Scientist: Let me set out both chains first. The target, a methylamine utilization protein from Gammaproteobacteria: MLSKKSVVAGLVMMFVLTNASAADHTIMQNSKSFKLAGSQIEEMTIKAGDTIHFKNEDPFFHNIFSLSDLKTFDLGSYPAGESKAVVFDAAGEVEVECAIHPQMYLLLTVE
The starting binder, a nanobody: DVQLVESGGGLVQPGGSLRLSCAASESNVVLGSVAWYRQGPGEQRELVAVISILGVTKYADSVKGRFTISRDNAKNMVYLLMSNLRPEDTAVYYCNRYLGSPWGQGTQVTVSS

Predicted complex (target, then binder):
């Protein structure tokens, strides 16, 4: 009955598997950089539906914002130890910046 | 913090054009998103245009279709081309990192017949 993978029944519920595991990522803001698992990054690839948690690990304020048409936001300034989360629902590119520290730049590719 | 320097202002007649320039005072400074602001006599400073590193632009409604923001990342320069200028565009124009500080001295634009 469901041995028809080559004959894709209209129940692309099989594609639901690609959506059922939306991920949460944590990016640290440390030393005026975006870091993933301790390594400074300037780009990252995620899947549509994923959430990124930006955690301030510096002893001063950070911000995140984006002017990208795909996802435009400004989550304000936040002190050491606080986190801000953003959900990225649409495929495309999103530029993420800190308004306080211009060297902090992250290009997200959302697939 | 990074200091940006404005230039290119002047006196121009209505309908005229000017190109403003915004340069970092140090050549090795990273510029993220950069914006132009203006402050008319007795007014609060207002956002005019902003440009991201990849060239995404946004404009105040009052200048859409007349002003163009652009950037040259190799030179660390940002520009504001102002066309079809009107007397109400008279202001001191400032460039800054988007949401940044401190402010420079600005460059005066005066549109008068």
């Amino acid at each position: 009955m469901l041995s028809k993978k080559s004959v894709v029944a209209g129940l692309v519920m099989m594609f639901v598997l690609t959506n059922a595991s939306a991920a949460d990522h944590t990016i640290m803001q440390n030393s005026k950089s975006f870091k993933l698992a301790g390594s400074q990054i300037e780009e990252m690839t995620i899947k549509a539906g994923d959430t990124i948690h930006f955690k301030n690990e510096d002893p001063f304020f950070h911000n995140i914002f984006s002017l990208s048409d795909l996802k435009t936001f400004d989550l304000g300034s936040y002190p050491a130890g606080e986190s801000k989360a953003v959900v990225f629902d649409a495929a495309g590119e999103v530029e993420v910046e800190c308004a306080i520290h211009p060297q902090m730049y992250l290009l997200l590719t959302v697939e | 913090d990074v200091q940006l320097v404005e230039s290119g202002g002047g006196l121009v007649q209505p309908g005229g054009s000017l190109r403003l320039s915004c340069a970092a005072s140090e050549s090795n400074v990273v510029l993220g998103s950069v914006a132009w602001y203006r402050q008319g006599p007795g007014e609060q400073r207002e956002l005019v245009a902003v440009i991201s590193i990849l060239g995404v632009t946004k404009y105040a409604d009052s200048v859409k279709g007349r002003f163009t923001i652009s950037r040259d990342n190799a030179k660390n320069m940002v520009y504001l081309l102002m066309s079809n200028l009107r007397p109400e565009d008279t202001a001191v124009y400032y460039c800054n990192r988007y949401l940044g500080s401190p402010w420079g001295q600005g460059t005066q634009v005066t549109v008068s017949s």
Which part of the target is in play?

Colleague: A patch of strands carrying Glu93, Glu95, Glu97, Tyr105 and Leu107, bordered by loops with Phe65, Leu67, Asp69, Thr72, Asp74, Ala99, Ile100, Pro102 and Gln103. It mixes acidic side chains with greasy ones. Every structure and effect we discuss is a model's computed prediction, plausible but not confirmed by experiment.

Scientist: Trial 1 is Y98L, in CDR3. The binder's Tyr98 lies against target Phe65 and Leu67. What happens with leucine there?

Colleague: It comes out far behind the parent sequence in the prediction, so Tyr98 stays. The model finds no dependable placement for the variant, so new contacts can't be read. Losing the aromatic ring beside Phe65 and Leu67 is a likely reason.

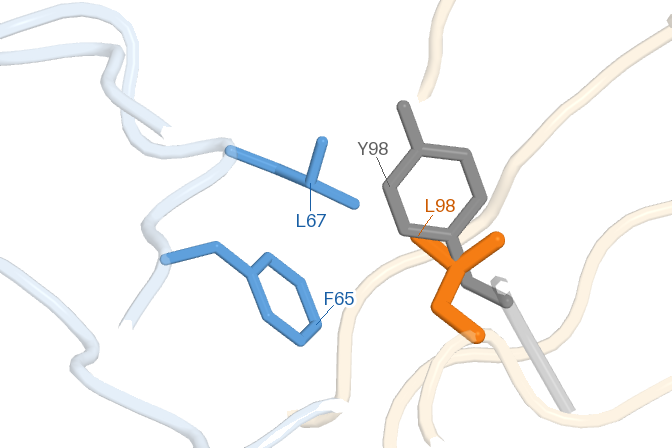
Y98L, with the old side chain gray, the new one orange and target residues Phe65 and Leu67 blue. Each close-up shows one of several predicted models, with close polar atoms joined by dashes; only those that persist from model to model count as bonds in the text.

Scientist: Trial 2 joins G32Y in CDR1 + G100L in CDR3. Gly32 only grazes target Glu97 and Pro102, and Gly100 has no lasting contact.

Colleague: The pair is predicted to weaken binding greatly, and the parent sequence is unchanged. Its pose is too uncertain to interpret. Both changes add bulk where there was none, which may be hard to fit, but the trial can't say which one matters.

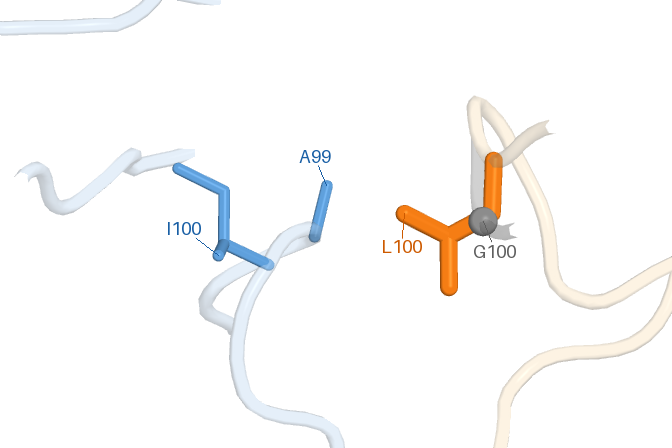
G100L from trial 2, near target residues Ala99 and Ile100.

Scientist: Trial 3 is G32H + S33G + V50P. Ser33 hydrogen-bonds to target Glu97 through both backbone and side chain, Val50 in CDR2 packs against Leu67, and Gly32 is the same light neighbor of Glu97 and Pro102.

Colleague: A large predicted loss; nothing is carried forward. No reliable interface emerges. Glycine has no side chain to replace serine's hydrogen bond, and proline is rigid, so either could contribute, but the three effects can't be separated.

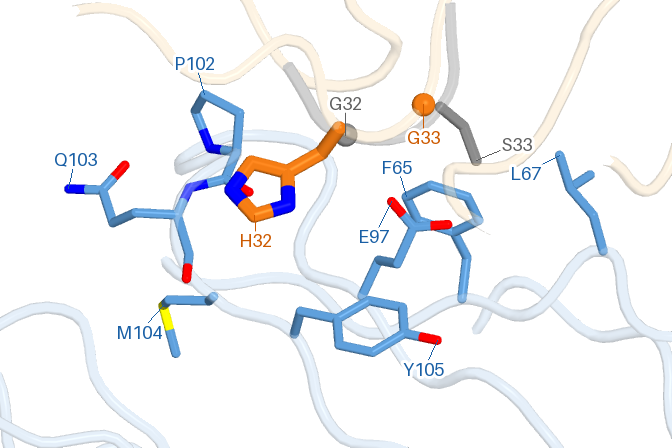
G32H and S33G laid onto the earlier design's pose, among target residues including Glu97, Pro102 and Tyr105.

Scientist: Trial 4 changes Ser33 alone: S33Y. Does a larger hydroxyl-bearing side chain still serve next to Glu97?

Colleague: It is predicted to be strongly deleterious, and Ser33 remains. The model can't place the variant with confidence. Tyrosine keeps a hydroxyl but is much bulkier, so size is the likelier problem.

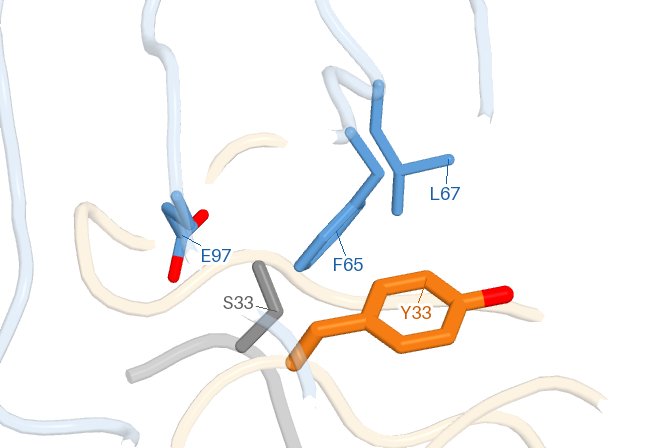
S33Y, near target residues Phe65, Leu67 and Glu97.

Scientist: Trial 5 is G32Y + S52T. Ser52, in CDR2, hydrogen-bonds to target Glu95; Gly32 is still the glancing contact.

Colleague: Far behind the parent sequence again, which stands. There is no trustworthy pose to examine. Threonine retains a hydroxyl, so the added bulk of Tyr32 is the more obvious suspect, though this pair doesn't prove it.

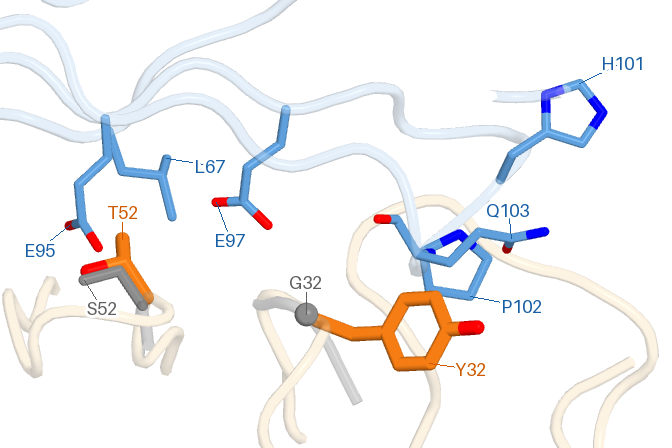
G32Y and S52T laid onto the earlier design's pose, near target residues including Glu95, Glu97 and Pro102.

Scientist: Trial 6 tests G32Y by itself, replacing that glycine beside Glu97 and Pro102.

Colleague: On its own it is predicted to impair binding severely, so Gly32 is kept. Here the pose is readable: Tyr32 packs on Pro102, Ser52 gains packing on Leu67 and Leu99 on Phe65, but Ser33 loses its backbone hydrogen bond to Glu97. That loss may contribute, though it hardly accounts for so large a drop.

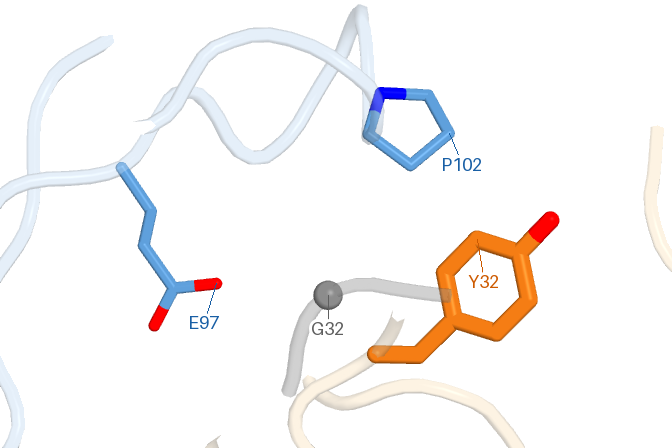
G32Y, near target residues Glu97 and Pro102.

Scientist: Trial 7 is L54Y + K58V + Y98L. In CDR2, Leu54 packs on Glu95 and Leu107 and makes a backbone hydrogen bond to Glu95, while Lys58 packs on Leu67 and forms a salt bridge with Asp69. Tyr98 sits on Phe65 and Leu67.

Colleague: A heavy predicted loss, and the parent sequence holds. The model commits to no clear interface. Valine can't carry lysine's charge to Asp69, and Y98L already fares badly alone; what L54Y adds is unknown.

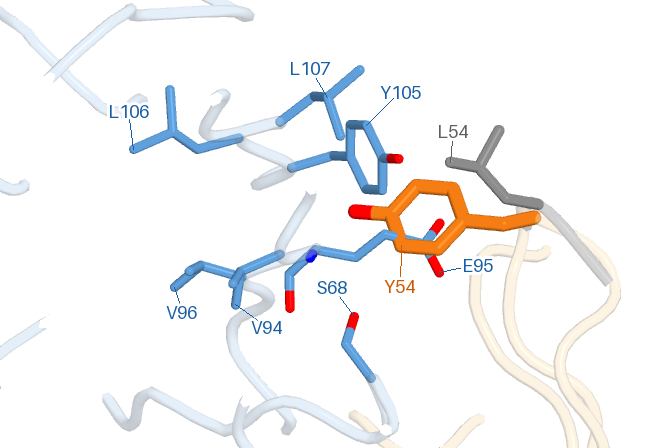
L54Y laid onto the earlier design's pose, near target residues including Glu95, Tyr105 and Leu107.

Scientist: Trial 8 is G32Y + I53R. Ile53, in CDR2, packs on target Tyr105, and Gly32 is as before.

Colleague: This pair comes out ahead in the prediction and becomes the parent sequence. Tyr32 now packs on Pro102, Gln103 and Tyr105, and Arg53 keeps the packing on Tyr105, although Ser33's backbone bond to Glu97 is lost. Since G32Y alone does poorly, adding Arg53 makes the difference in this context. Its positive charge probably suits the acidic surroundings.

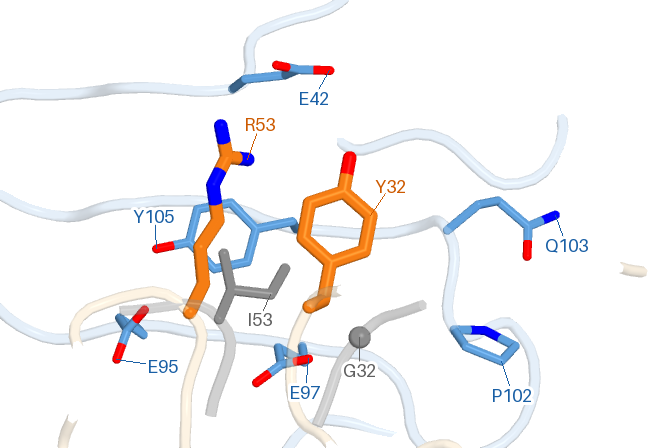
G32Y and I53R, near target residues including Glu95, Glu97, Pro102 and Tyr105.

Scientist: Trial 9 is S33E + S52A + L99G. Ser33 hydrogen-bonds to Glu97, Ser52 to Glu95, and Leu99 in CDR3 packs on Ala99.

Colleague: Predicted to be strongly deleterious, so the Tyr32 and Arg53 parent stays. The new pose can't be trusted. Glutamate would place negative charge near Glu97, a plausible source of repulsion, while alanine and glycine remove a hydroxyl and a greasy side chain. The shares can't be divided.

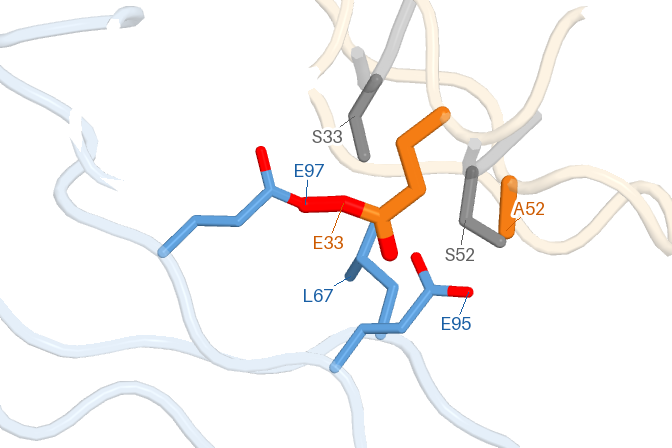
S33E and S52A, near target residues Leu67, Glu95 and Glu97.

Scientist: Trial 10 is R97G, in CDR3, where Arg97 packs on target Pro102.

Colleague: It is predicted to be roughly neutral, and Arg97 is retained. Gly97 makes only slight contact with Pro102. Ser33 regains its backbone bond to Glu97, while Leu54 loses packing on Leu107 and Lys58 loses a side-chain hydrogen bond to Leu67's backbone. Arginine's packing seems to contribute little overall.

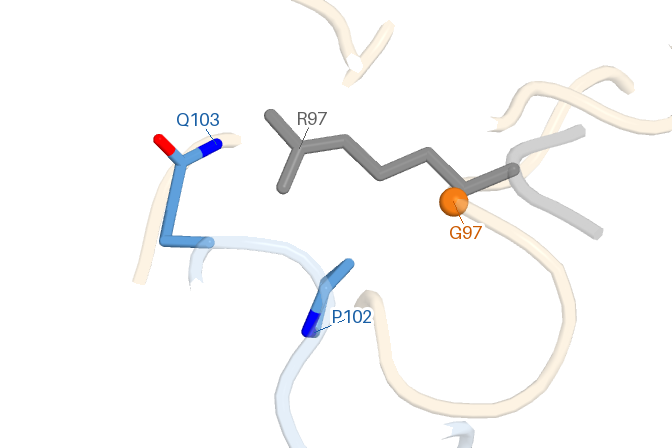
R97G, near target residues Pro102 and Gln103.

Scientist: Trial 11 is Y98G, stripping the side chain that covers Phe65 and Leu67.

Colleague: Another large predicted loss; Tyr98 stays. No convincing placement survives. Glycine offers nothing to cover those greasy residues, which fits the result with leucine.

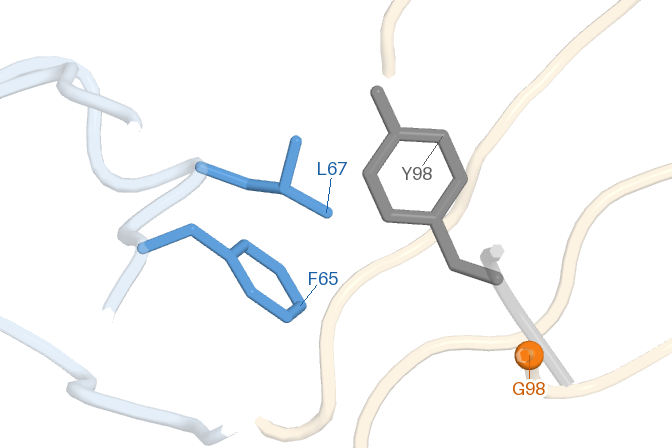
Y98G laid onto the earlier design's pose, near target residues Phe65 and Leu67.

Scientist: Trial 12 is G100L alone, now beside Tyr32 and Arg53. Gly100 still lacks a steady target contact.

Colleague: A predicted gain, and Leu100 joins the parent sequence. It packs on Pro102, and Ser33's backbone bond to Glu97 returns, at the cost of Leu54's packing on Leu107 and Lys58's bond to Leu67's backbone. Greasy contact with proline is the likely benefit.

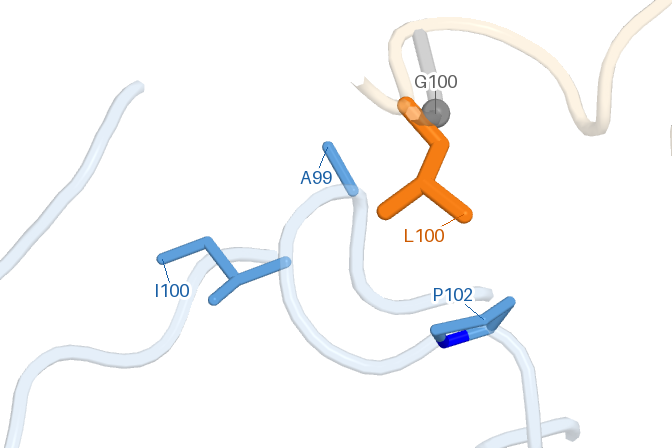
G100L, near target residues Ala99, Ile100 and Pro102.

Scientist: Trial 13 is N28S in CDR1 + T57S in CDR2. Neither old residue touches the target steadily.

Colleague: Even so, the pair is predicted to weaken binding greatly, and neither change is kept. The new serines don't reach the target either. Tyr32 loses packing on Tyr105 and Ser33 its backbone bond to Glu97, while Leu54 gains Leu107. These shifts don't clearly explain the size of the drop.

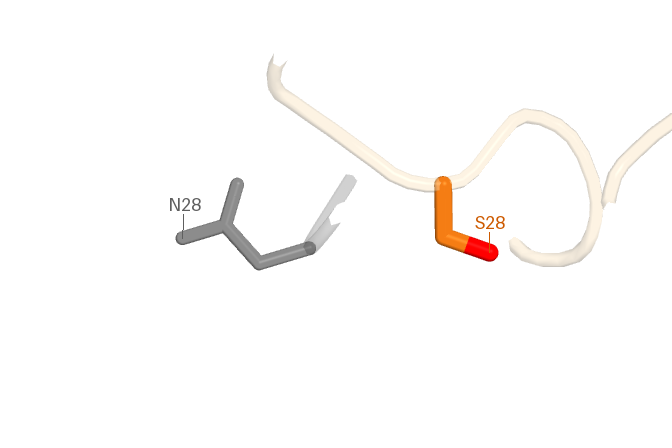
N28S, with the old binder laid onto the new pose and no target residue close enough to be drawn.

Scientist: Trial 14 is Y32V + L54W + Y98F. Tyr32 packs on Gln103 and Tyr105; Leu54 packs on Glu93 and Glu95, with a backbone bond to Glu95; Tyr98 covers Phe65 and Leu67.

Colleague: Far behind in the prediction; the parent sequence is untouched. Val32 reaches only Pro102, Trp54 packs on Glu95, Glu97 and Tyr105, and Phe98 keeps the old packing. Arg53 gains a salt bridge with Glu97, but Ser33's backbone bond, Ser52's bond to Glu95 and Leu100's packing disappear. Those losses may outweigh the gains, with no single change to blame.

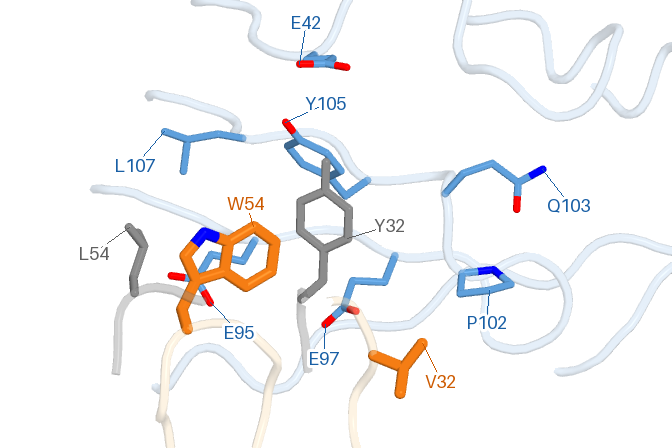
Y32V and L54W, near target residues including Glu95, Glu97, Gln103 and Tyr105.

Scientist: Trial 15 is K58R + Y98H + L100R. Lys58 has its salt bridge with Asp69, Tyr98 its packing on Phe65 and Leu67, and Leu100 its packing on Pro102.

Colleague: A large predicted loss, with nothing carried forward. The interface is unresolved. K58R preserves charge, so the more polar replacements at the greasy positions 98 and 100 look likelier to hurt, though they aren't tested separately.

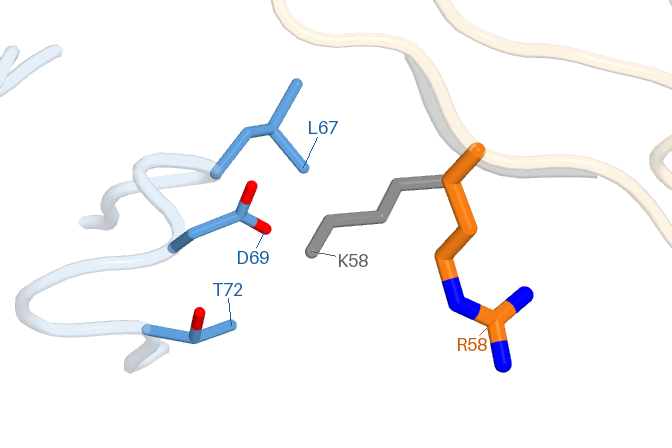
K58R laid onto the earlier design's pose, near target residues Leu67, Asp69 and Thr72.

Scientist: Trial 16 is S52T + R97W + S101A. Ser52 hydrogen-bonds to Glu95, Arg97 packs on Pro102, and Ser101 in CDR3 has no steady contact.

Colleague: The trio is predicted to be beneficial and becomes the parent sequence. Thr52 keeps the bond to Glu95 and adds packing on Leu67; Trp97 packs on Pro102; Ala101 still touches nothing steadily. Val30 gains a backbone bond to Gln103, while Leu99 loses Phe65. Extra greasy surface at 52 and 97 may help, but the credit can't be split.

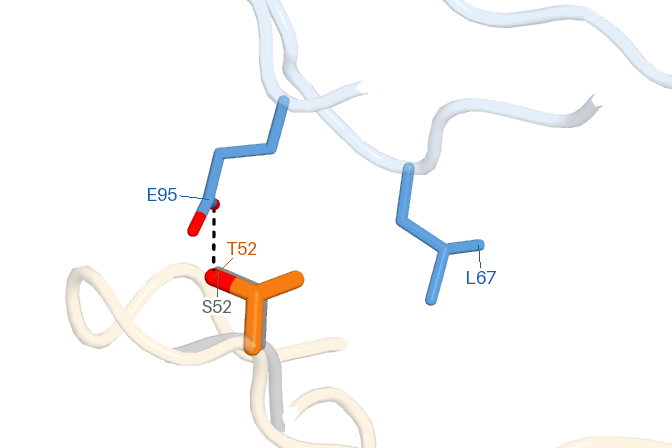
S52T, near target residues Leu67 and Glu95.

Scientist: Which design is best overall, then?

Colleague: That one, with G32Y + I53R + G100L + S52T + R97W + S101A. It is predicted to be far better than the start, with a confident modelled interface: DVQLVESGGGLVQPGGSLRLSCAASESNVVLYSVAWYRQGPGEQRELVAVITRLGVTKYADSVKGRFTISRDNAKNMVYLLMSNLRPEDTAVYYCNWYLLAPWGQGTQVTVSS

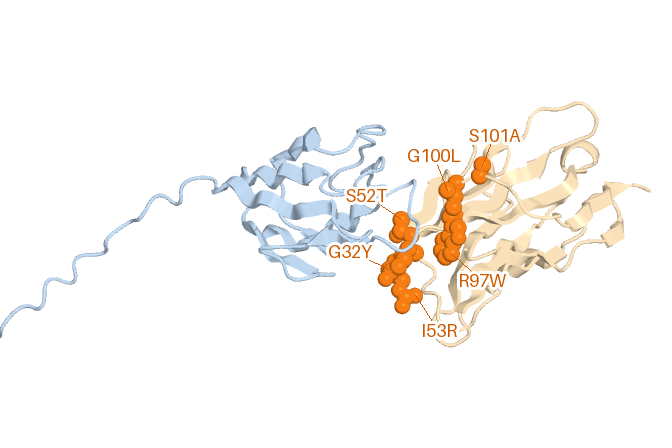
The whole final complex, target pale blue and binder pale orange, with side chains that differ from the start as orange spheres.

Scientist: What does this target want from a binder?

Colleague: The predictions favor a large aromatic at 98 over Phe65 and Leu67: leucine and glycine both fail alone, and phenylalanine and histidine appear only in losing combinations. They favor a small serine at 33 beside Glu97, since tyrosine fails alone, and glycine and glutamate fail in company.

At 53, arginine suits the acidic, aromatic surroundings and goes with Tyr32; that tyrosine without it is predicted to be harmful. Leucine at 100 suits Pro102, at least alongside those two. At 97, arginine and glycine rank about equally, and tryptophan is favored only as part of a trio.

At 52, a hydroxyl facing Glu95 looks useful, and threonine wins in one combination but loses in another. Lysine at 58 pairs with Asp69, and Leu54 lies along Glu93 and Glu95; their replacements lose only in groups, so keeping them is the cautious choice. Avoid bulk at 33, negative charge near the glutamates, and lost greasy cover over Phe65 and Leu67. Treat positions 28 and 57 carefully too: they touch nothing, yet changing them together is predicted to be costly.